Redesigning a minibinder against a DUF4304 domain-containing protein

The target is a DUF4304 domain-containing protein from a Clostridiales bacterium, and the binder is a single chain of 67 residues.

Target sequence: MENSNDELEIEREMKTLFAYFIERGFSYRYFYEKGGDSSCVYIYRFQRGKDFFDLREVSGGDELNFVVYANGNYQFPSLKYLYKKEFKKFSVKHLFKKPTAQEKREFFAVLLKEETKKENFFGIKL

Starting binder sequence: QPNIYDVVLKIVEAIIAVVADDDDDYDDDDLEELVDLAMDGAEDYFDDDELAEIKSIALMMVRRRQQ

This is the structural model for those sequences.
């Protein structure tokens, strides 16, 4: 991804979409790592102290992945399983047109905001 | 030119699969919501008259399958 207006625009949108977390002291970072199979992983990280969560896009892949690091432990929660009905509605909405990367990130932001209504956010106290 | 009948069937099949895989009951408003979601994805391909026809037929078919 180029260091351009696109990166700045995405940053502004991500901070807006995840404003709930930004207001509670999380900092946003965008960066890139090599995957274990030579693929590239684009990471949208929200971090507060040692705790963070990521949205991860693998180059050449269609899926957006979710990772949490909390209390010294990595977690790989399946949002698809936790929000099965919401994922099905999302698939019906995109029956005729693939979702864009931004639409997928917006969708995850909605799910993660809903997750904040539970007792804790995967071990992170909000 | 997309065939309206093929589009209706694709919508109906997708919604029936969602309903069948979920143990919750779906009322008429739930079914209309799912049809509306599918129609959002189709808006770029059809004019308003075509979209209205597709919605009417798809909703009738999914409601009939729930009886």
């Amino acid at each position: 991804m180029e260091n351009s207006n696109d990166e700045l625009e995405i940053e502004r949108e991500m901070k807006t979409l995840f404003a709930y977390f930004i207001e509670r002291g999380f900092s946003y970072r965008y960066f890139y790592e090599k995957g274990g199979d030579s693929s590239c992983v684009y990471i949208y990280r929200f971090q507060r102290g040692k705790d963070f969560f990521d949205l991860r896009e693998v180059s050449g892949g269609d899926e957006l992945n979710f990772v949490v690091y909390a209390n010294g432990n990595y977690q790989f929660p399946s949002l698809k399983y936790l929000y099965k009905k919401e994922f099905k509605k999302f698939s019906v909405k995109h029956l005729f047109k693939k979702p864009t990367a931004q639409e997928k990130r917006e969708f995850f932001a909605v799910l993660l905001k809903e997750e904040t209504k539970k007792e804790n956010f995967f071990g992170i106290k909000l | 030119q997309p065939n309206i009948y093929d589009v209706v069937l694709k919508i109906v099949e997708a919604i029936i699969a969602v309903v069948a895989d979920d143990d919750d009951d779906y009322d008429d408003d739930d079914l209309e919501e799912l049809v509306d979601l599918a129609m959002d994805g189709a808006e770029d391909y059809f004019d308003d008259d075509e979209l209205a026809e597709i919605k009417s037929i798809a909703l009738m078919m999914v409601r009939r399958r729930q009886q």

The structures here are computed models, and every verdict on binding is a prediction about the quality of the interface; no experiment stands behind any of them.

Trial 1 takes the starting design as the baseline and makes one swap in the binder, Leu37 to Ser. Under this swap, binding to the target is predicted to be worse. Residue 37 sits on the binder's second helix, where the leucine lies against target Lys89 and Lys93. The serine makes only slight contact with target Val92 and Lys93, and the salt bridge between binder Asp44 and target Lys97 disappears from the model too. A likely reason is size and polarity: serine is too short and too polar to replace the greasy surface that leucine lays along the carbon chains of those lysines. The swap is dropped, and the baseline remains the starting design.

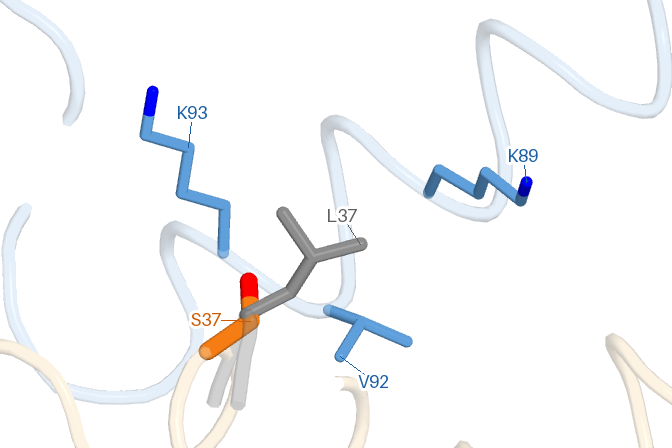
Close-up of the binder swap Leu37 to Ser, with the old side chain in gray, the new one in orange, and target residues Lys89, Val92 and Lys93 in blue. Only one of the repeated predictions is pictured each time, with dashes for its possible hydrogen bonds; the text counts only contacts that most of the models share.

Trial 2 returns to the baseline and tries Tyr45 to His, also on the second helix. Mutant Tyr45 to His; the target binding is preserved, according to the model. In the baseline, Tyr45 only grazes target Phe96, and the histidine has no lasting contact with the target at all. Elsewhere, binder Asp21 no longer lies against target Lys88. The near-identical prediction probably reflects how little the tyrosine was contributing: a side chain that scarcely meets the target leaves little to lose. The swap is not carried forward.

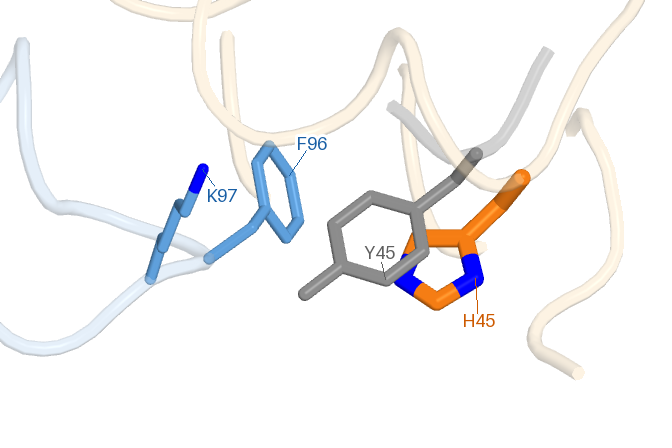
Close-up of the binder swap Tyr45 to His, with target residues Phe96 and Lys97 drawn.

Trial 3 stays at the same position and swaps Tyr45 to Gln. What happens to predicted binding with this swap is that it stays put. Glutamine is polar, uncharged and not aromatic, so this is a larger change of character than histidine. It, too, has no lasting contact with the target, and the tyrosine's light touch on target Phe96 is gone. No other contact changes. The same inference fits: the aromatic ring at 45 seems to matter little because it was never well engaged. The baseline does not change.

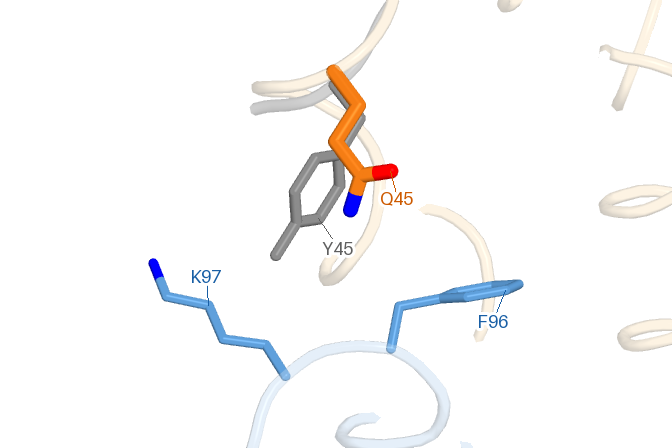
Close-up of the binder swap Tyr45 to Gln, with target residues Phe96 and Lys97 drawn.

Trial 4 makes the mildest change at this position, Tyr45 to Phe, which removes only the tyrosine's hydroxyl group. In this model, the swap appears to leave the binder no better or worse at binding the target. The phenylalanine grazes target Phe96 just as the tyrosine did. Since the ring and its slight contact are both kept, the hydroxyl is probably doing nothing of note at the interface. With histidine, glutamine and phenylalanine all predicted to perform about like tyrosine, position 45 looks tolerant. The baseline is still the starting design.

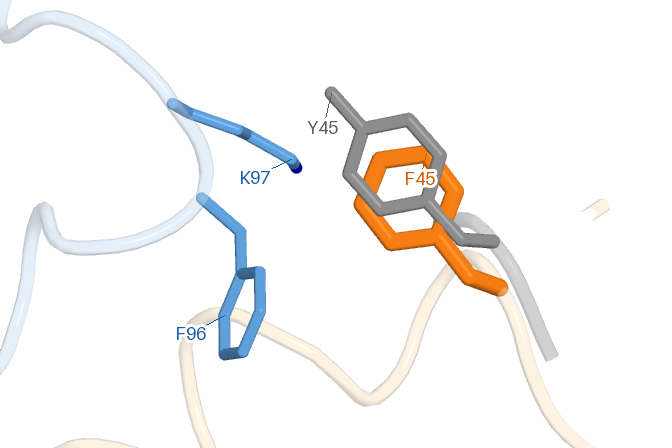
Close-up of the binder swap Tyr45 to Phe, with target residues Phe96 and Lys97 drawn.

Trial 5 swaps Ala42 to Tyr, three residues earlier on the second helix. The Tyr42 form of the binder is predicted to grip the target less tightly. In the baseline, the small alanine sits directly against target Phe96. With tyrosine there, the model no longer places the side chain with any confidence, so no contact can be credited to it. Size is the plausible culprit: where alanine already fits closely, a bulky ring may have no room. Aromatic residues often pair well with a phenylalanine, but only if there is space for them. The swap is dropped.

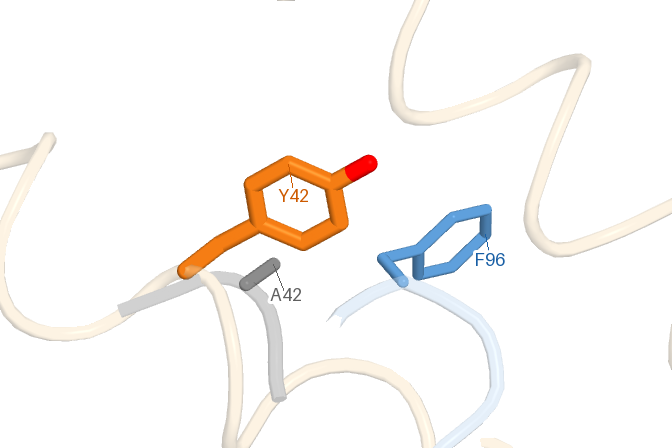
Close-up of the binder swap Ala42 to Tyr, with target residue Phe96 drawn.

Trial 6 swaps Ala17 to Phe on the first helix. Against the target, the Phe17 variant is predicted to perform on par with the baseline. Neither the alanine nor the much larger phenylalanine has a lasting contact with the target, and no contact elsewhere is altered. The simplest reading is that position 17 lies away from the interface, so that added greasy bulk there has nothing on the target to meet. The swap is not kept.

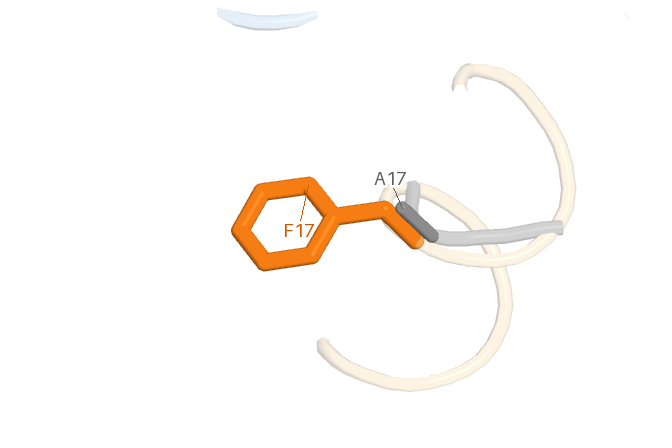
Close-up of the binder swap Ala17 to Phe, where no target residue is close enough to be drawn.

Trial 7 swaps Lys10 to Gln, again on the first helix. Under this swap, binding to the target is predicted to be unaffected. The baseline lysine lies against target Leu95 and Phe96. Glutamine is shorter and uncharged; it keeps the contact with Phe96 and gives up the one with Leu95. That suggests the lysine's positive charge is not essential here, and that the part of the contact that remains, against Phe96, is enough to hold the prediction level. The baseline is unchanged.

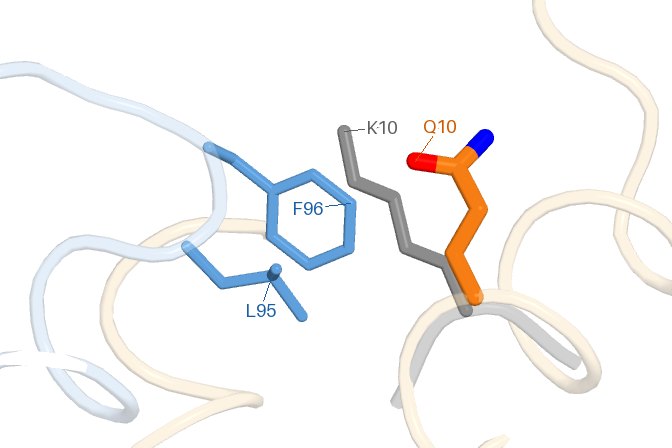
Close-up of the binder swap Lys10 to Gln, with target residues Leu95 and Phe96 drawn.

Trial 8 makes two swaps together, Asp21 to Phe in the loop after the first helix and Glu33 to Lys on the second helix. Mutant Asp21 to Phe with Glu33 to Lys; the target binding is diminished in the prediction. Asp21 starts with salt bridges to target Lys84 and Lys88. Phe21 trades them for broad contact with Lys84, Lys85 and Lys88. Glu33 starts with a salt bridge to target Lys89, while Lys33 has no lasting contact. Binder Val18 and Asp22 gain contacts with target Lys89 and Lys85, but Lys10 loses Phe96, Leu37 loses Lys89, and Asp44 loses its salt bridge with Lys97. Placing a positive charge at 33 near a positively charged lysine is a reasonable suspect, though the paired swaps cannot be separated. Neither is carried forward.

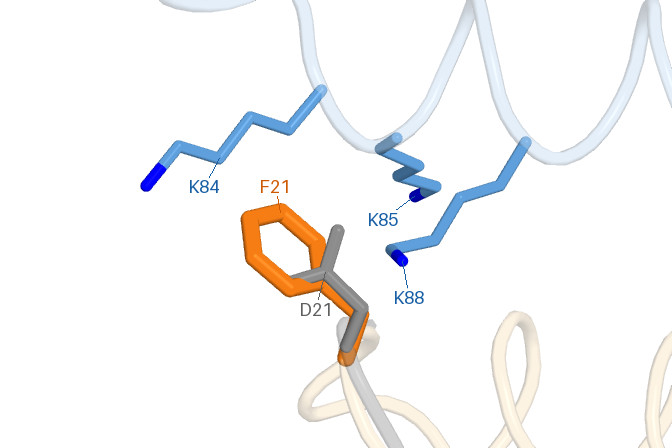
Close-up of the binder swap Asp21 to Phe, with the old binder laid onto the new pose and target residues Lys84, Lys85 and Lys88 drawn.

Trial 9 pairs Asp21 to Trp with Ala42 to Val. What happens to predicted binding with these two swaps is that it stays put. Trp21 loses the aspartate's salt bridges to target Lys84 and Lys88 and only grazes Lys88. Val42, slightly larger than alanine, still sits against target Phe96. Valine's modest size may explain why that contact survives here when the contact with tyrosine does not. Why the loss of two salt bridges at 21 costs nothing overall is not clear from the contacts, and a small effect of one swap could be hiding a small opposite effect of the other. The baseline stays.

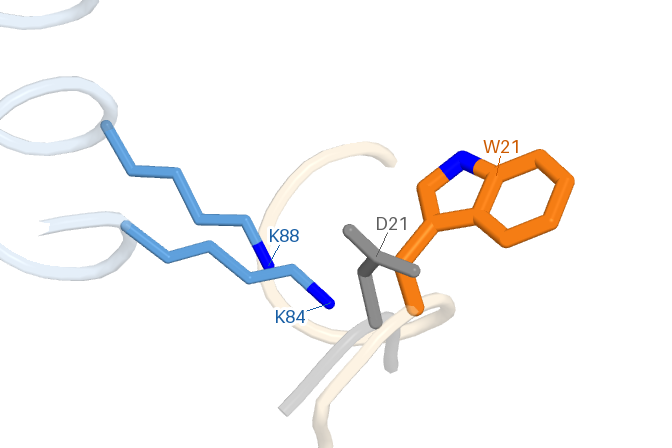
Close-up of the binder swap Asp21 to Trp, with target residues Lys84 and Lys88 drawn.

Trial 10 changes two neighbors on the second helix, Glu33 to Leu and Leu34 to Phe. In this model, the pair appears to leave the binder no better or worse at binding the target. Leu33 gives up the salt bridge to target Lys89 but rests against the same lysine. Phe34 contacts target Lys88, Lys89 and Val92 much more fully than Leu34, which only brushes Lys89 and Val92. In the loop, Asp22 gains a salt bridge and Tyr26 a hydrogen bond, both with Lys88, while Asp21 loses its salt bridge to that residue. Perhaps the added greasy contact offsets the lost charge pairing, but the separate contributions are unknown. Neither swap is kept.

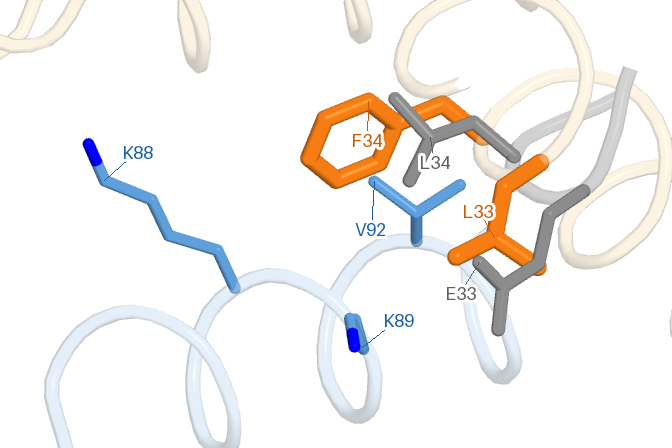
Close-up of the binder swaps Glu33 to Leu and Leu34 to Phe, with target residues Lys88, Lys89 and Val92 drawn.

Trial 11 again makes two swaps on the second helix, Leu34 to Lys and Ala38 to Leu. The double variant is predicted to grip the target far less tightly. In the baseline, Leu34 lightly touches target Lys89 and Val92, and Ala38 lightly touches Val92 and Phe96. After the swaps, neither side chain is placed reliably, so the model offers no dependable contacts to read. A positive charge at 34, beside target Lys89, would be expected to meet repulsion, and the extra bulk at 38 may add trouble of its own. This trial cannot divide the blame. The baseline remains the starting design.

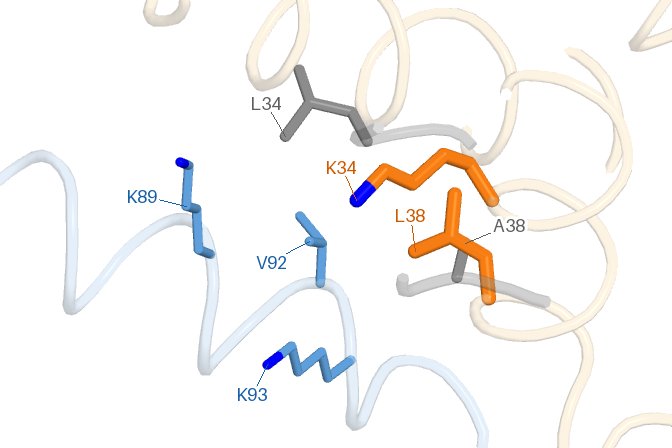
Close-up of the binder swaps Leu34 to Lys and Ala38 to Leu, with target residues Lys89, Val92 and Lys93 drawn.

Trial 12 combines Ala14 to Lys on the first helix with Asp22 to Gly in the loop. Against the target, this variant is predicted to perform better than the baseline. Ala14 starts against target Leu95 alone. Lys14 keeps that contact, adds Ser91 and Val92, and forms a hydrogen bond to Ser91. Asp22 merely brushes target Lys85, and Gly22 has no lasting contact; binder Asp21 also loses its salt bridge to Lys88. The likeliest help comes from lysine's long chain, which can cover greasy neighbors while its polar end meets the serine, but the share owed to Gly22 is not isolated. Both swaps are carried forward, and this double variant becomes the baseline.

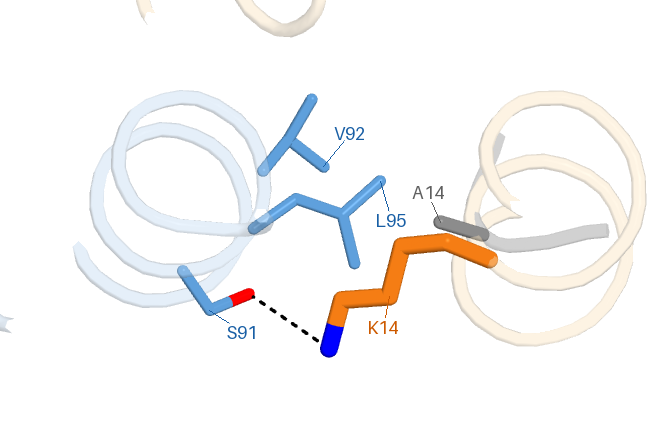
Close-up of the binder swap Ala14 to Lys, with target residues Ser91, Val92 and Leu95 drawn.

Trial 13 works on the new baseline and swaps Met60 to Ala on the third helix. Under this swap, binding to the target is predicted to be unaffected. Met60 has no lasting contact with the target, and neither does Ala60. Trimming a long, greasy side chain to a small one changes nothing at the interface, presumably because this position does not face the target. The swap is not kept.

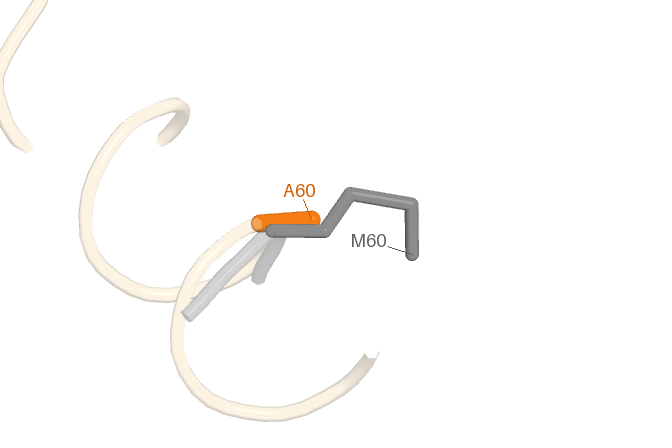
Close-up of the binder swap Met60 to Ala, where no target residue is close enough to be drawn.

Trial 14 swaps Asp44 to Lys near the far end of the second helix. Mutant Asp44 to Lys; the target binding is preserved in the prediction. Asp44 lies against target Lys97 and forms a salt bridge with it. Lys44, whose charge is reversed, has no lasting contact with the target. Such a reversal beside a lysine might be expected to hurt, so the contacts alone do not explain the level result. One cautious inference is that this salt bridge carries little weight in the prediction. The baseline keeps Asp44.

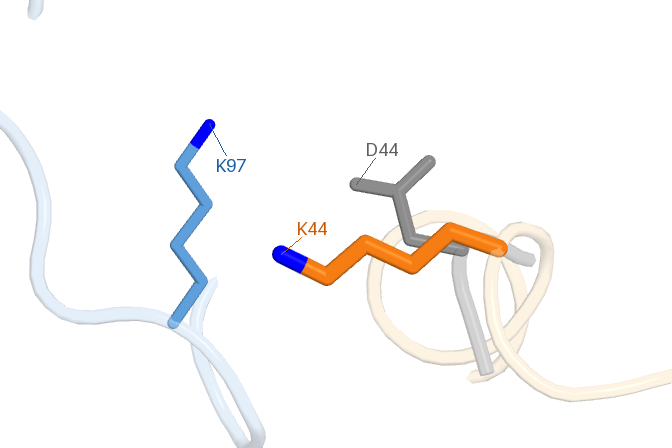
Close-up of the binder swap Asp44 to Lys, with target residue Lys97 drawn.

Trial 15 swaps Leu34 to Arg, with no other change. What happens to predicted binding with this swap is that it goes down, and by a large margin. Leu34 has light contact with target Lys89 and Val92; Arg34 cannot be placed with confidence. Here a positive charge at 34 is tested by itself, and the result supports the suspicion that a long, charged side chain is poorly suited to a spot between a lysine and a greasy valine. It does not settle what Ala38 to Leu contributed in the earlier pair. The swap is dropped.

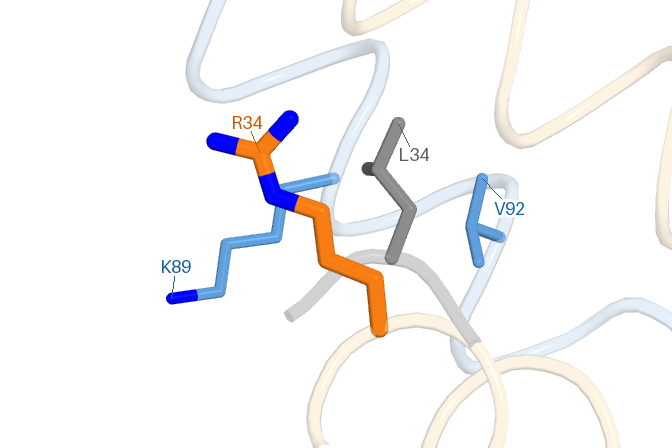
Close-up of the binder swap Leu34 to Arg, with target residues Lys89 and Val92 drawn.

Trial 16 swaps Tyr26 to Trp in the loop leading to the second helix. In this model, the swap appears to leave the binder better at binding the target. Tyr26 just brushes target Lys88 in the baseline, whereas Trp26 lies against Lys85, Lys88 and Lys89. Nearby, the backbone of binder Asp25 gains a hydrogen bond to Lys85, Asp30 gains a salt bridge to Lys85, and Leu34 settles against Lys89. A probable reason is that tryptophan's larger aromatic surface suits a patch of lysines, whose carbon chains and positive charges can both interact with it. The swap is carried forward, and the baseline now holds Lys14, Gly22 and Trp26.

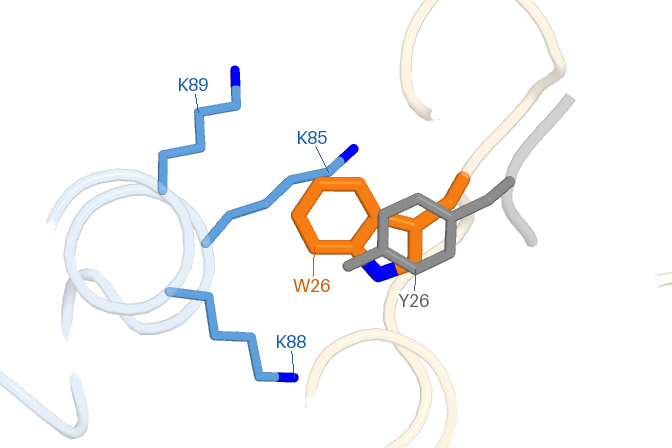
Close-up of the binder swap Tyr26 to Trp, with target residues Lys85, Lys88 and Lys89 drawn.

Trial 17 makes two swaps on that baseline, Ile11 to Gln on the first helix and Trp26 to Asp in the loop. The double variant is predicted to grip the target far less tightly. Ile11 starts against target Phe96, which Gln11 only grazes. Trp26 starts against three lysines, while Asp26 brushes Lys85 alone. The whole pose shifts: Val7 and Lys10 lose Phe96, and Lys14 loses its contact with Ser91, though Lys14 and Ile15 gain contact with Phe96 and the backbone of Val19 hydrogen-bonds to Lys88. The loss of greasy and aromatic surface at both sites probably matters, but their shares cannot be separated. Neither swap is kept.

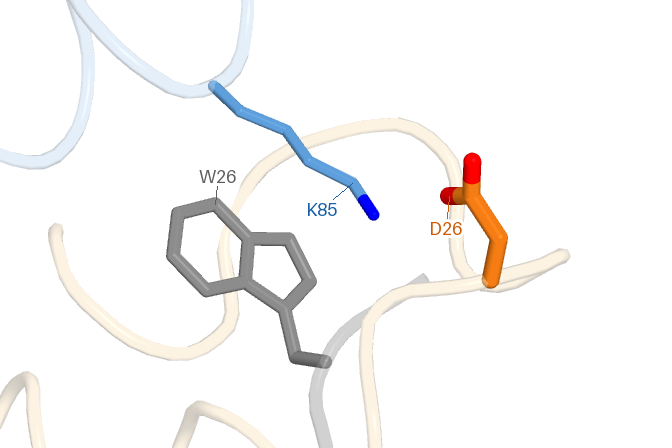
Close-up of the binder swap Trp26 to Asp, with the old binder laid onto the new pose and target residue Lys85 drawn.

The best design overall is therefore the baseline from trial 16: the starting binder with Ala14 to Lys, Asp22 to Gly and Tyr26 to Trp. It is predicted to bind far better than the starting design, and its modelled interface is confident.

Final binder sequence: QPNIYDVVLKIVEKIIAVVADGDDDWDDDDLEELVDLAMDGAEDYFDDDELAEIKSIALMMVRRRQQ

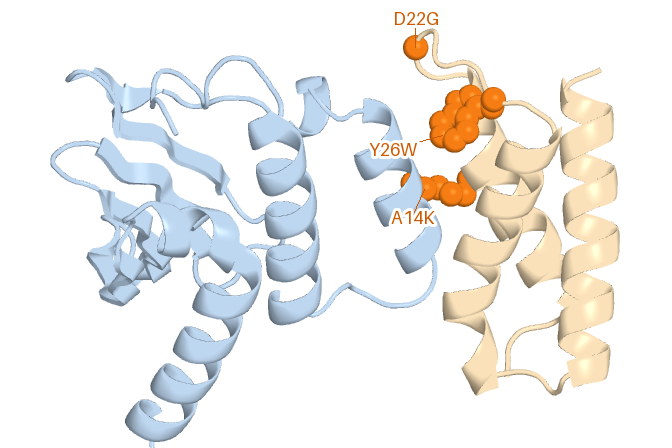
The whole final complex, with the target in pale blue, the binder in pale orange, and the side chains that differ from the start shown as orange spheres.

What this target wants from a binder, as far as the predictions go, is a mix of greasy contact and well-placed polar groups against a stretch running from Lys84 to Phe96 and Lys97. On the first helix, Val7, Lys10 and Ile11 gather around target Phe96. Gln is tolerated at 10; at 11 the predictions favor keeping the greasy isoleucine, though Gln was tried there only alongside another swap. At 14, a long side chain with a polar end, such as lysine, is favored near Ser91, with the caveat that it arrived together with Gly22.

In the loop, a large aromatic at 26 is the clearest preference, since Tyr to Trp was tested alone. On the second helix, 37 favors a greasy side chain, and 34 favors leucine or perhaps phenylalanine, but not a positive charge. Position 42 favors something small: alanine or probably valine, not tyrosine. At 33, glutamate pairs with Lys89 and leucine seems acceptable, while lysine is a doubtful choice.

Acidic residues suit this lysine-rich surface in principle, yet the predictions do not reward every salt bridge: losing those at 21 or 44 can leave binding level. Positions 17, 45 and 60 offer little leverage with the swaps tried. The things to avoid are positive charge at 34, bulk at 42, and giving up greasy contact at 37.